# Fitting a minibinder to a TIGR03067 domain

The surface we are looking at is a stretch of beta strands edged by loops, with greasy and aromatic side chains lying among polar ones. It belongs to a TIGR03067 domain-containing protein from Thermodesulfobacteriota, and an 84-residue minibinder covers it. Every structure and binding outcome here comes from computation, with nothing measured.

The target sequence: MAAFMKPKRITLWAIMVFCLALMQMAADAAGAQPANFNVIAGKWARIDGNYTLRVEDVTSQGAANVHYFNPGEIHVAENQISTQEGRIKLFVKLQDKGYPGCTYNLLYYPGQDALAGVYYQAALGQTYNVVFVRK

The starting binder: QEISETAAFLLELFAKSSPKAARAKLKDRGYSPRRVRRYMRMYYSYRAVYPNPEFPDYDDDAADADFDDDFSDPADAPDPLDDQ

Predicted complex (target, then binder):
């Protein structure tokens, strides 16, 4: 007489698959707590000049491929999308000559569909209020 | 936090004020004439993207010709923090 370990093994396999699905759902639930960062994907223009941000390949963890132009490309040293006080926040740090340490700290305003916040020009030690609108 | 409060003020001003009201609110906030001109230029750029038919596209007071030739690319040198 052989006990059919087959049903128990199938049950354990199904439990493992179910647990993986639960872990996936729990990760999704934790990921669903953050705002949908993909809403800020796209092209953004600063309304007081010919400066643009392009936000691409946005992940649920807040990684993205961000490009900045004035009007030629200024390379991005780092960027991060996060949540601050219930709003999506975009941080961008620039590099290239003249820009080391320059940063954008922008909040997304869904009612206006705008990114607004501050630009820090490190070479001048000055902070400026800026607004980006979607292109 | 407090850094974003001016940006929120400007964005709400741009979205909800007529040109005349926007200029008045900027002056009441104590901005210099140069800063008021810059923010009004931003206002009209915002309105060009998001038209509001309840407001005129143009205010008689905006005839102050503060709309430069708008070469602003090299003047992406940001406004100085000292806007007094």
């Amino acid at each position: 007489m052989a006990a059919f370990m087959k049903p128990k093994r199938i049950t354990l396999w199904a439990i493992m698959v179910f647990c993986l699905a639960l872990m996936q759902m729990a990760a999704d639930a934790a990921g669903a707590q953050p705002a949908n960062f993909n809403v800020i994907a796209g092209k953004w223009a600063r309304i007081d000049g010919n400066y643009t941000l392009r936000v691409e390949d946005v992940t649920s963890q807040g990684a993205a491929n961000v490009h900045y132009f004035n009007p030629g490309e200024i390379h991005v040293a780092e960027n991060q999308i996060s949540t601050q006080e219930g709003r999506i926040k975009l941080f961008v740090k620039l590099q290239d000559k003249g820009y080391p340490g320059c940063t954008y700290n922008l909040l997304y305003y869904p009612g206006q569909d705008a990114l607004a916040g501050v630009y820090y020009q490190a070479a001048l030690g000055q902070t400026y209020n800026v607004v980006f609108v979607r292109k | 936090q407090e850094i974003s409060e001016t940006a929120a003020f400007l964005l709400e001003l741009f979205a909800k004020s007529s040109p005349k009201a926007a200029r008045a609110k900027l002056k009441d906030r104590g901005y210099s004439p140069r800063r008021v001109r810059r923010y009004m230029r931003m206002y009209y750029s915002y309105r060009a993207v998001y038209p509001n038919p309840e407001f005129p596209d143009y205010d008689d007071d905006a005839a102050d010709a503060d709309f430069d030739d708008d070469f602003s690319d090299p003047a992406d040198a940001p406004d100085p923090l000292d806007d007094q």

The binder's helix 1 lies across the target's Tyr109, Ala116 and Gly117. Its helix 3 meets the target's Ile47 and Val133, and its acidic tail reaches the target's Tyr128. We compare each variant with the current lead, the best design so far, beginning with this one.

## The binder's helix 3

The Met42His and Val49Gln variant is predicted to bind far less well than the current lead. In helix 3, Met42 rests against the target's Ile47, Asp48 and Val131, and Val49 against its Val133. The variant cannot be placed reliably. Polar groups probably suit these largely greasy patches poorly, though we cannot divide the blame.

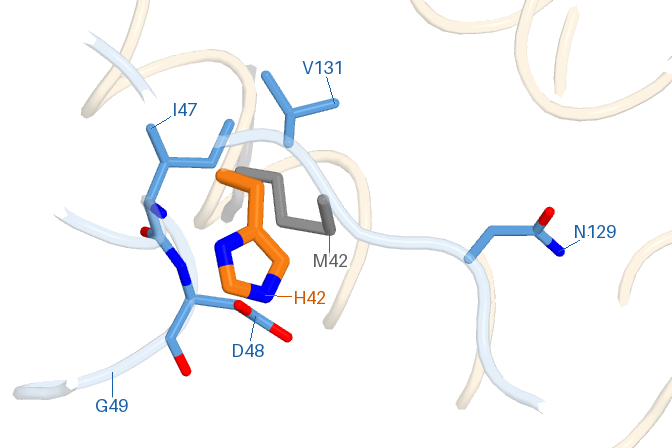
Met42His laid onto the earlier pose near the target's Ile47, Asp48 and Val131, with the old side chain gray, the new one orange and target residues blue. Throughout, dashed lines are the polar contacts of just the one model drawn; only those that persist from model to model count as bonds in the text.

With Arg38Tyr and Tyr46Met in place, the target is expected to be engaged less well than by the current lead. The binder's Arg38 forms a salt bridge with the target's Asp48, and Tyr46 leans on the target's Val133. The variant's position is uncertain, but tyrosine cannot supply that positive charge and methionine lacks the ring, so either loss could matter.

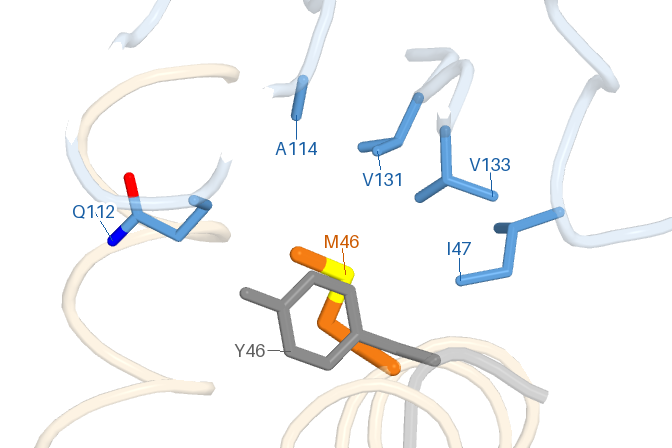
Tyr46Met near the target's Ile47, Val131 and Val133.

## Along the binder's two contact helices

When introduced into this binder, Ala7Asn and Leu10Gln impair predicted binding. In helix 1, Ala7 sits against the target's Ala116 and Gly117, while Leu10 only grazes its Asn129. No dependable arrangement emerges. Amides can be costly to bury without hydrogen-bond partners, which may be the trouble at either position.

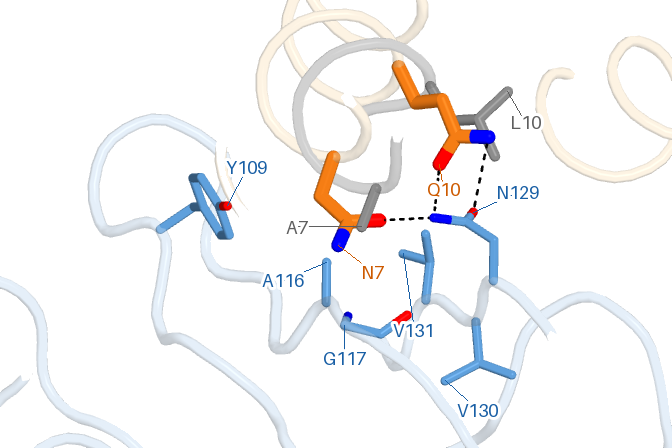
Ala7Asn and Leu10Gln near the target's Ala116, Gly117 and Asn129.

The Ile3Leu and Phe14Ala variant's modelled binding underperforms the current lead. Both sit in helix 1. Leu3 keeps isoleucine's contact with the target's Val118, but Ala14 no longer reaches the target's Ile47. The binder shifts, and its Tyr39, Asp79 and Leu81 find the target's Asn129, Asn70 and Gly98, respectively. Those gains apparently fall short, with the missing ring the likelier cause.

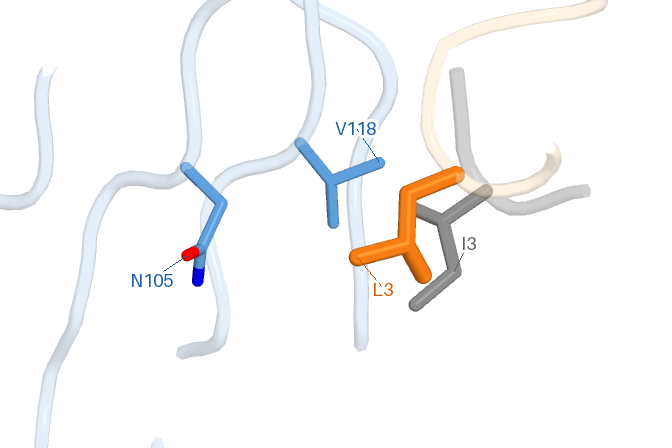
Ile3Leu near the target's Asn105 and Val118.

With Leu10Asp and Tyr46Phe in place, computed binding is weaker than the current lead's. The binder's Leu10 is marginal beside the target's Asn129, and Tyr46 covers its Val133. Phenylalanine removes only a hydroxyl, whereas aspartate adds a charge and favors helices less. That makes aspartate the stronger suspect, but without a trustworthy structure this remains a guess.

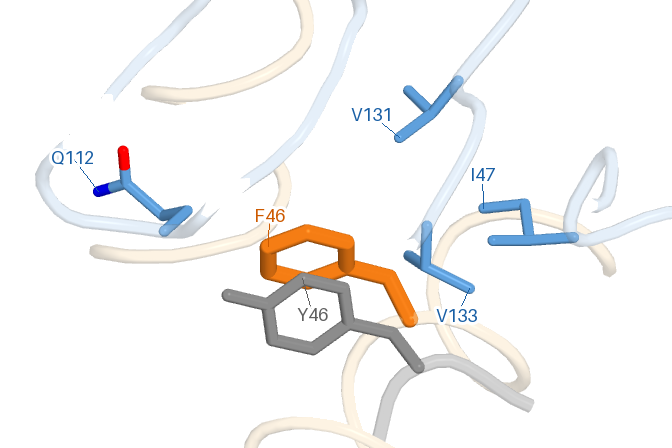
Tyr46Phe near the target's Ile47, Val131 and Val133.

Introducing Ala7Gly and Leu10Tyr reduces predicted binding, and leaves the binder's placement unresolved. Glycine removes the methyl group that meets the target's Ala116 and Gly117, and it tends to loosen a helix. Tyrosine adds bulk where leucine brushes the target's Asn129. Either might unsettle helix 1.

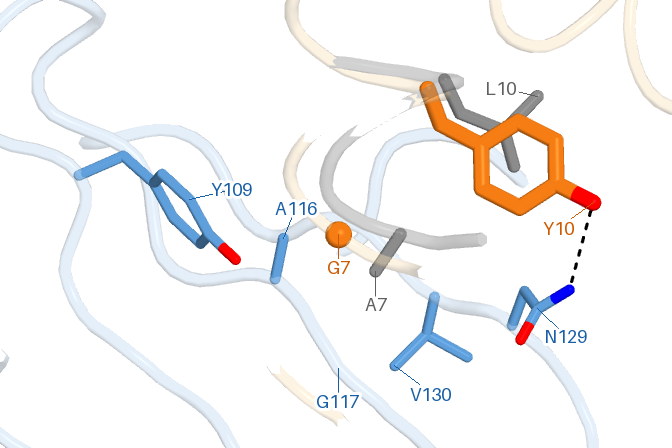
Ala7Gly and Leu10Tyr near the target's Ala116, Gly117 and Asn129.

The Ser4Gln variant's predicted binding parallels the current lead. Ser4, early in helix 1, has no consistent partner, while the longer glutamine reaches the target's Leu107. The binder moves, and its Arg38 hydrogen-bonds to the backbone of the target's Asn129. These additions bring no clear benefit, so we keep serine.

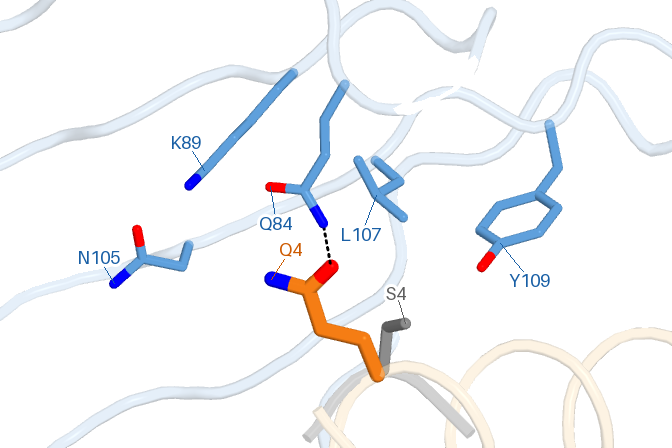
Ser4Gln near the target's Asn105, Leu107 and Tyr109.

With Ser45Ile in place, the target is predicted to be held less well than by the current lead. Serine and isoleucine both touch the target's Ile47 from helix 3, but the binder changes position. Greasy against greasy sounds attractive, yet the larger, branched side chain may crowd this spot. The contacts alone do not settle it.

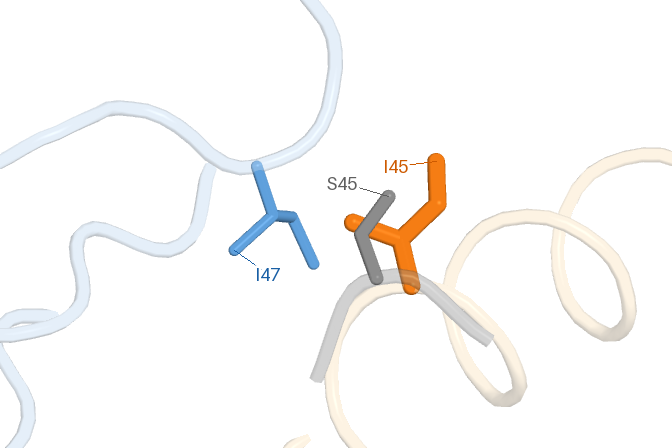
Ser45Ile beside the target's Ile47.

## The binder's tail and helix 1

When introduced into the tail, Asp73Glu and Leu81Lys leave predicted binding about the same. The backbone hydrogen bond from the binder's residue 73 to the target's Tyr51 disappears as the binder shifts, and neither leucine nor lysine at 81 holds a contact. That bond seems dispensable, and the current lead stays.

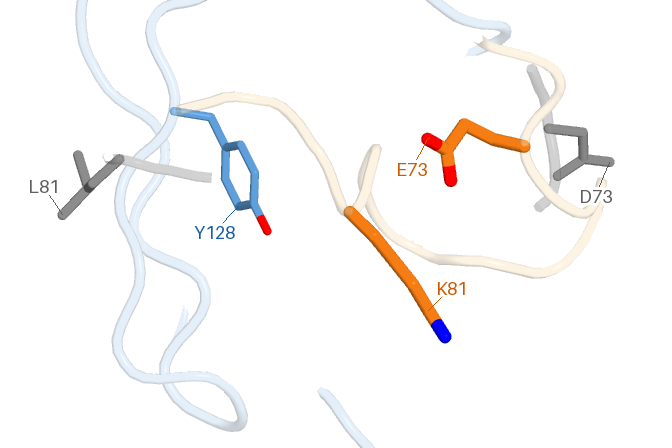
Asp73Glu and Leu81Lys, with the old binder laid onto the new pose and the target's Tyr128 drawn.

The Ala7Pro variant's computed binding roughly matches the current lead. Proline keeps alanine's contacts with the target's Ala116 and Gly117 and adds its Asn129. The compact ring appears to fit, although proline's cost to a helix may offset the gain. It is not carried forward.

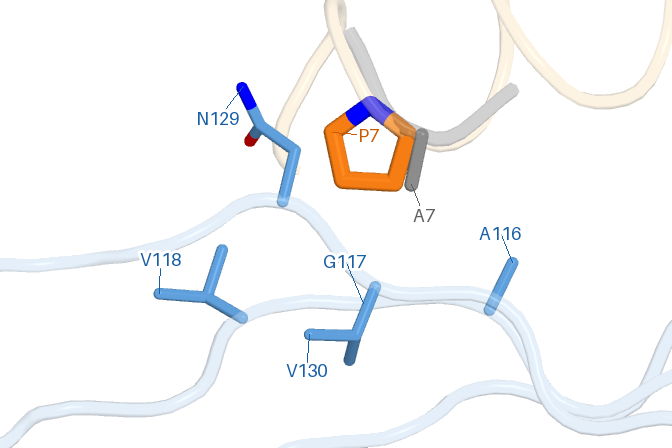
Ala7Pro near the target's Ala116, Gly117 and Asn129.

With Leu10Glu and Phe14Gln in place, predicted binding falls far below the current lead's. The binder's Phe14 had covered the target's Ile47, with Leu10 just touching its Asn129, and now no credible complex forms. Making neighboring turns of helix 1 polar plausibly spoils a greasy face that serves both the interface and the binder's own fold.

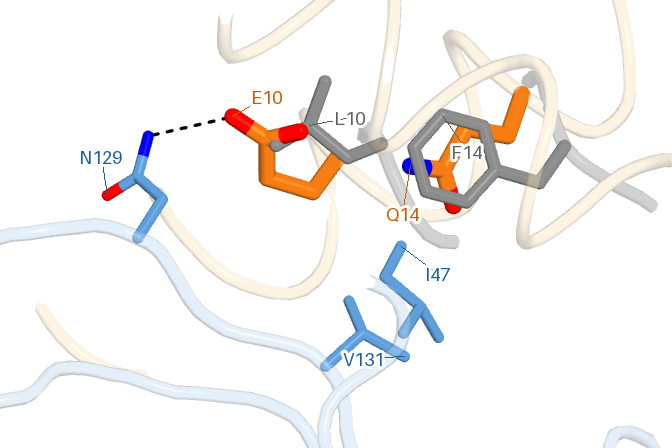
Phe14Gln and Leu10Glu near the target's Ile47, Asn129 and Val131.

When introduced into this binder, Ala7Met improves predicted binding. Methionine keeps the target's Ala116, gives up its Gly117, and reaches its Tyr109 and Asn129. As the binder resettles, its Ser4 backbone hydrogen-bonds to the target's Tyr109 and its Leu11 meets the target's Val131. Meanwhile Thr6 leaves the target's Asn129, and Phe14 and Met42 leave its Ile47. The flexible side chain seems to allow a better overall seating, and this becomes the current lead.

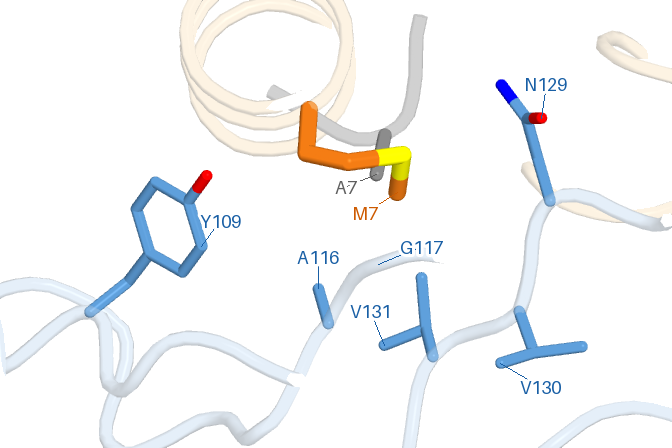
Ala7Met near the target's Tyr109, Ala116 and Asn129.

The Ser4Gln and Ala75Gly variant's predicted binding underperforms the current lead. Here the binder's Ser4 hydrogen-bonds to the target's Glu85. Glutamine trades that for contact with the target's Leu107, keeping the backbone bond to its Tyr109. In the tail, glycine loses alanine's faint touch on the target's Thr127 and Tyr128. The binder shifts, regaining helix 3 contacts while Ala8 leaves the target's Tyr109. Glutamine was neutral earlier, so its new surroundings or the glycine could be responsible.

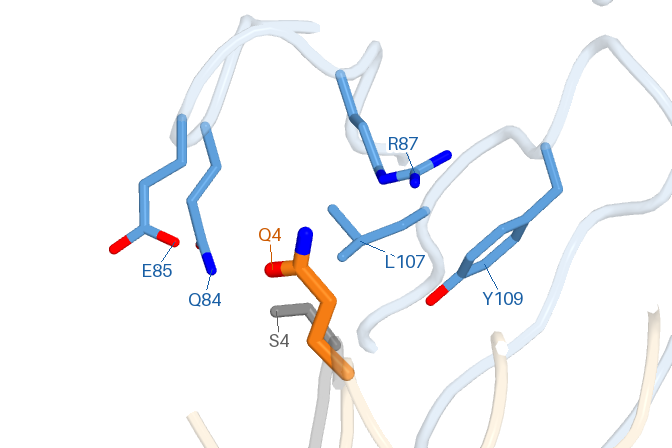
Ser4Gln near the target's Glu85, Leu107 and Tyr109.

With Asp76Val and Pro78Asn in place, modelled binding is poorer than the current lead's. In the tail, Pro78's backbone bond to the target's Tyr128 gives way to glancing contacts, and Val76 loses aspartate's light touch on that tyrosine. The binder moves, so Ala77 also leaves the target's Tyr128, and Asp79 loses both the target's Tyr51 and a salt bridge to its Arg46. Proline's rigidity may have helped organize this stretch.

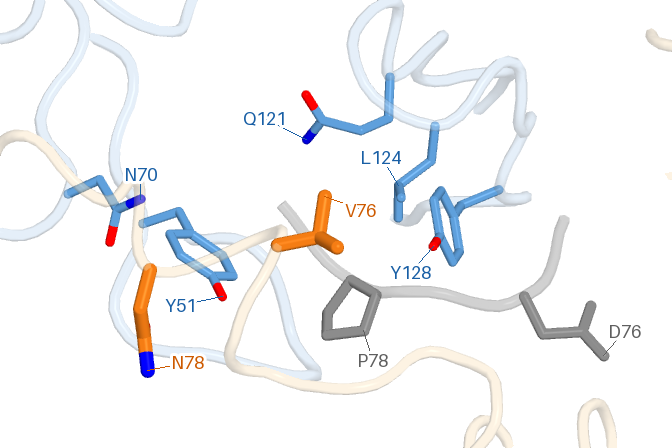
Pro78Asn and Asp76Val, with the old binder laid onto the new pose, near the target's Tyr51, Asn70 and Tyr128.

## The binder's helices and the loop beyond them

Introducing Met7Ser and Val49Leu strengthens predicted binding. Ser7 retains the target's Tyr109 and Ala116 and hydrogen-bonds to the backbone of its Gly117. Leu49, like valine, only skims the target's Val133. The binder shifts, bringing Leu11 onto the target's Ala116 and Met42 back to its Ile47. Ala8 and the tail shed contacts, and the binder's Arg38 approaches the like-charged target Arg46. A small hydroxyl meeting exposed backbone is an appealing explanation, but neither substitution is tested alone. Both enter the current lead.

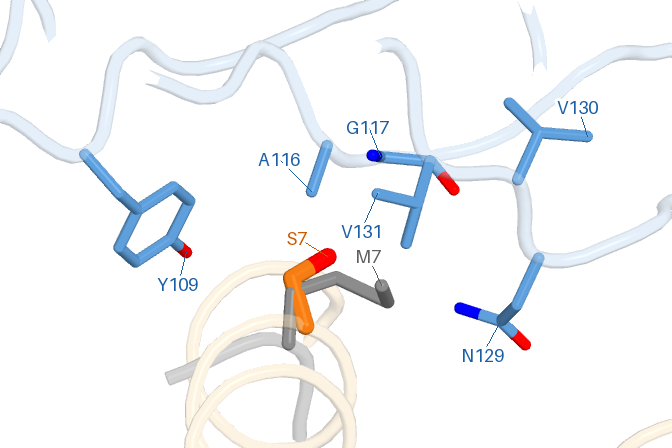
Met7Ser near the target's Tyr109, Ala116 and Gly117.

The Ser72Pro variant's expected binding is on a par with the current lead. Neither residue makes lasting contact with the target from this tail position, so stiffening it apparently matters little. Serine stays.

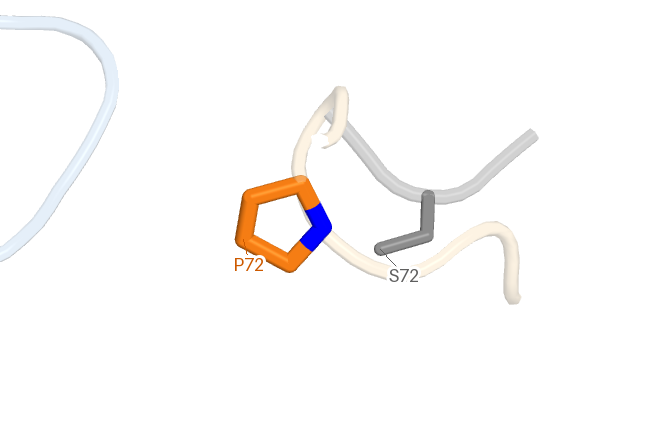
Ser72Pro, with the old binder laid onto the new pose and no target residue close enough to draw.

With Ser4Phe and Asp73Pro in place, the target is predicted to be engaged better than by the current lead. Phe4 exchanges a backbone bond to the target's Tyr109 for broad contact with its Asn105, Leu106, Leu107 and Gly117. Pro73 gives up aspartate's contact with the target's Tyr128. Along helix 1, Ser7 moves from the target's Tyr109 toward its Gly117, and Ala8 regains that tyrosine. Ile3 and Leu11 release the target's Val118 and Val131, respectively. Burying the ring is the likelier benefit, though proline may contribute, and we carry both forward.

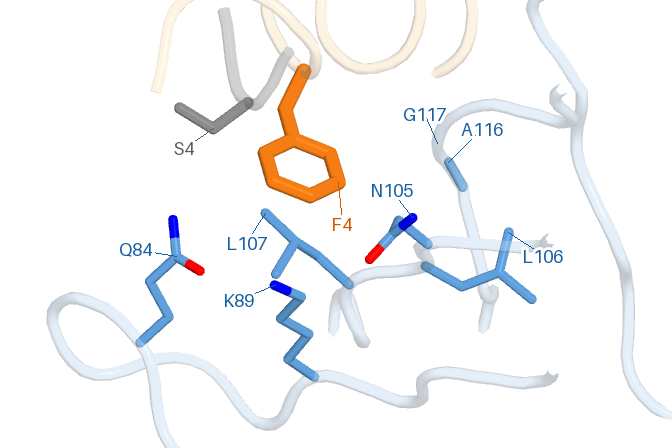
Ser4Phe near the target's Asn105, Leu106, Leu107 and Gly117.

When introduced into this binder, Tyr50Ile and Pro74Ala improve computed binding. Just past helix 3, Ile50 meets the target's Val133 as tyrosine did, while position 74 in the tail stays clear of the target. The binder's Tyr46 now reaches the target's Ile47, and Leu49 settles onto both that residue and Val133, although Phe4 loses the target's Leu106. Perhaps the smaller isoleucine lets helix 3 nestle closer. The pair joins the current lead, with credit undivided.

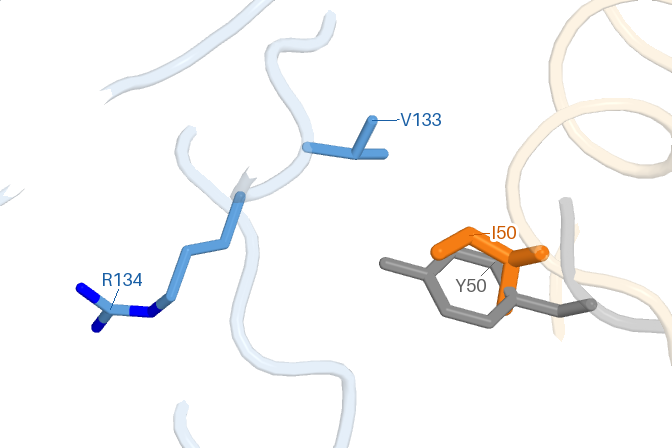
Tyr50Ile near the target's Val133 and Arg134.

The Thr6Leu and Ala8Lys variant's predicted binding parallels the current lead. In helix 1, Leu6 keeps the target's Asn129 and Lys8 keeps its Tyr109, but lysine puts positive charge near the target's Arg87. The binder's Met42 also loses the target's Asp48. Larger side chains appear tolerated without paying off, and we keep neither.

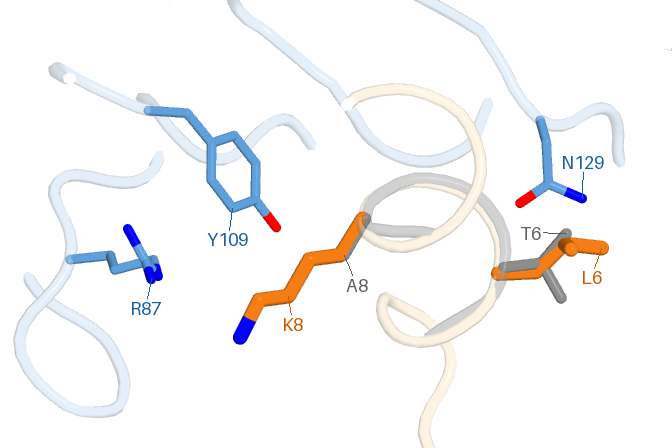
Ala8Lys and Thr6Leu near the target's Arg87, Tyr109 and Asn129.

## The whole interface

The best design overall carries Ser4Phe, Ala7Ser, Val49Leu, Tyr50Ile, Asp73Pro and Pro74Ala. Its predicted binding is far better than the starting binder's, and its interface is modelled with confidence.

Its sequence: QEIFETSAFLLELFAKSSPKAARAKLKDRGYSPRRVRRYMRMYYSYRALIPNPEFPDYDDDAADADFDDDFSPAADAPDPLDDQ

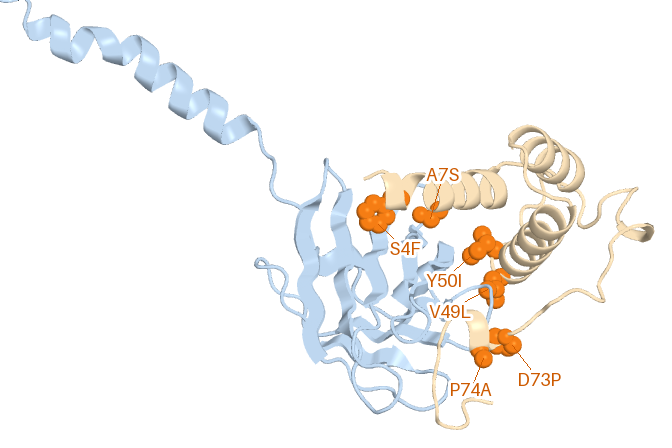
The whole final complex, with the target pale blue, the binder pale orange and side chains that differ from the start shown as orange spheres.

So what does this target want? On helix 1, the predictions favor an aromatic ring at binder position 4, spread over the target's Asn105, Leu107 and Gly117. At binder position 7 they favor serine, bonded to the backbone of the target's Gly117. Size alone is no guide there, since methionine, the only improvement tested in isolation, also beats alanine. The binder's Leu11 lies against the target's Tyr109, Gln112, Ala114 and Ala116, and Phe14 covers the target's Ile47 and Val131.

On helix 3 and just beyond, the predictions favor a hydrophobic group of binder residues, Met42, Tyr46, Leu49 and Ile50, across the target's Ile47 and Val133, with small serine preferred to isoleucine at 45. The tail accepts several substitutions but still holds the target's Tyr128, through the binder's Ala75 backbone and Asp76.

Above all, the predictions argue against polar replacements at binder positions 42 and 49 together, or 10 and 14 together. Every variant replacing Leu10 fares worse despite its slight contact, as does the one replacing Asp76 and Pro78. These warnings come from paired substitutions, so they are firmer about regions than about single residues.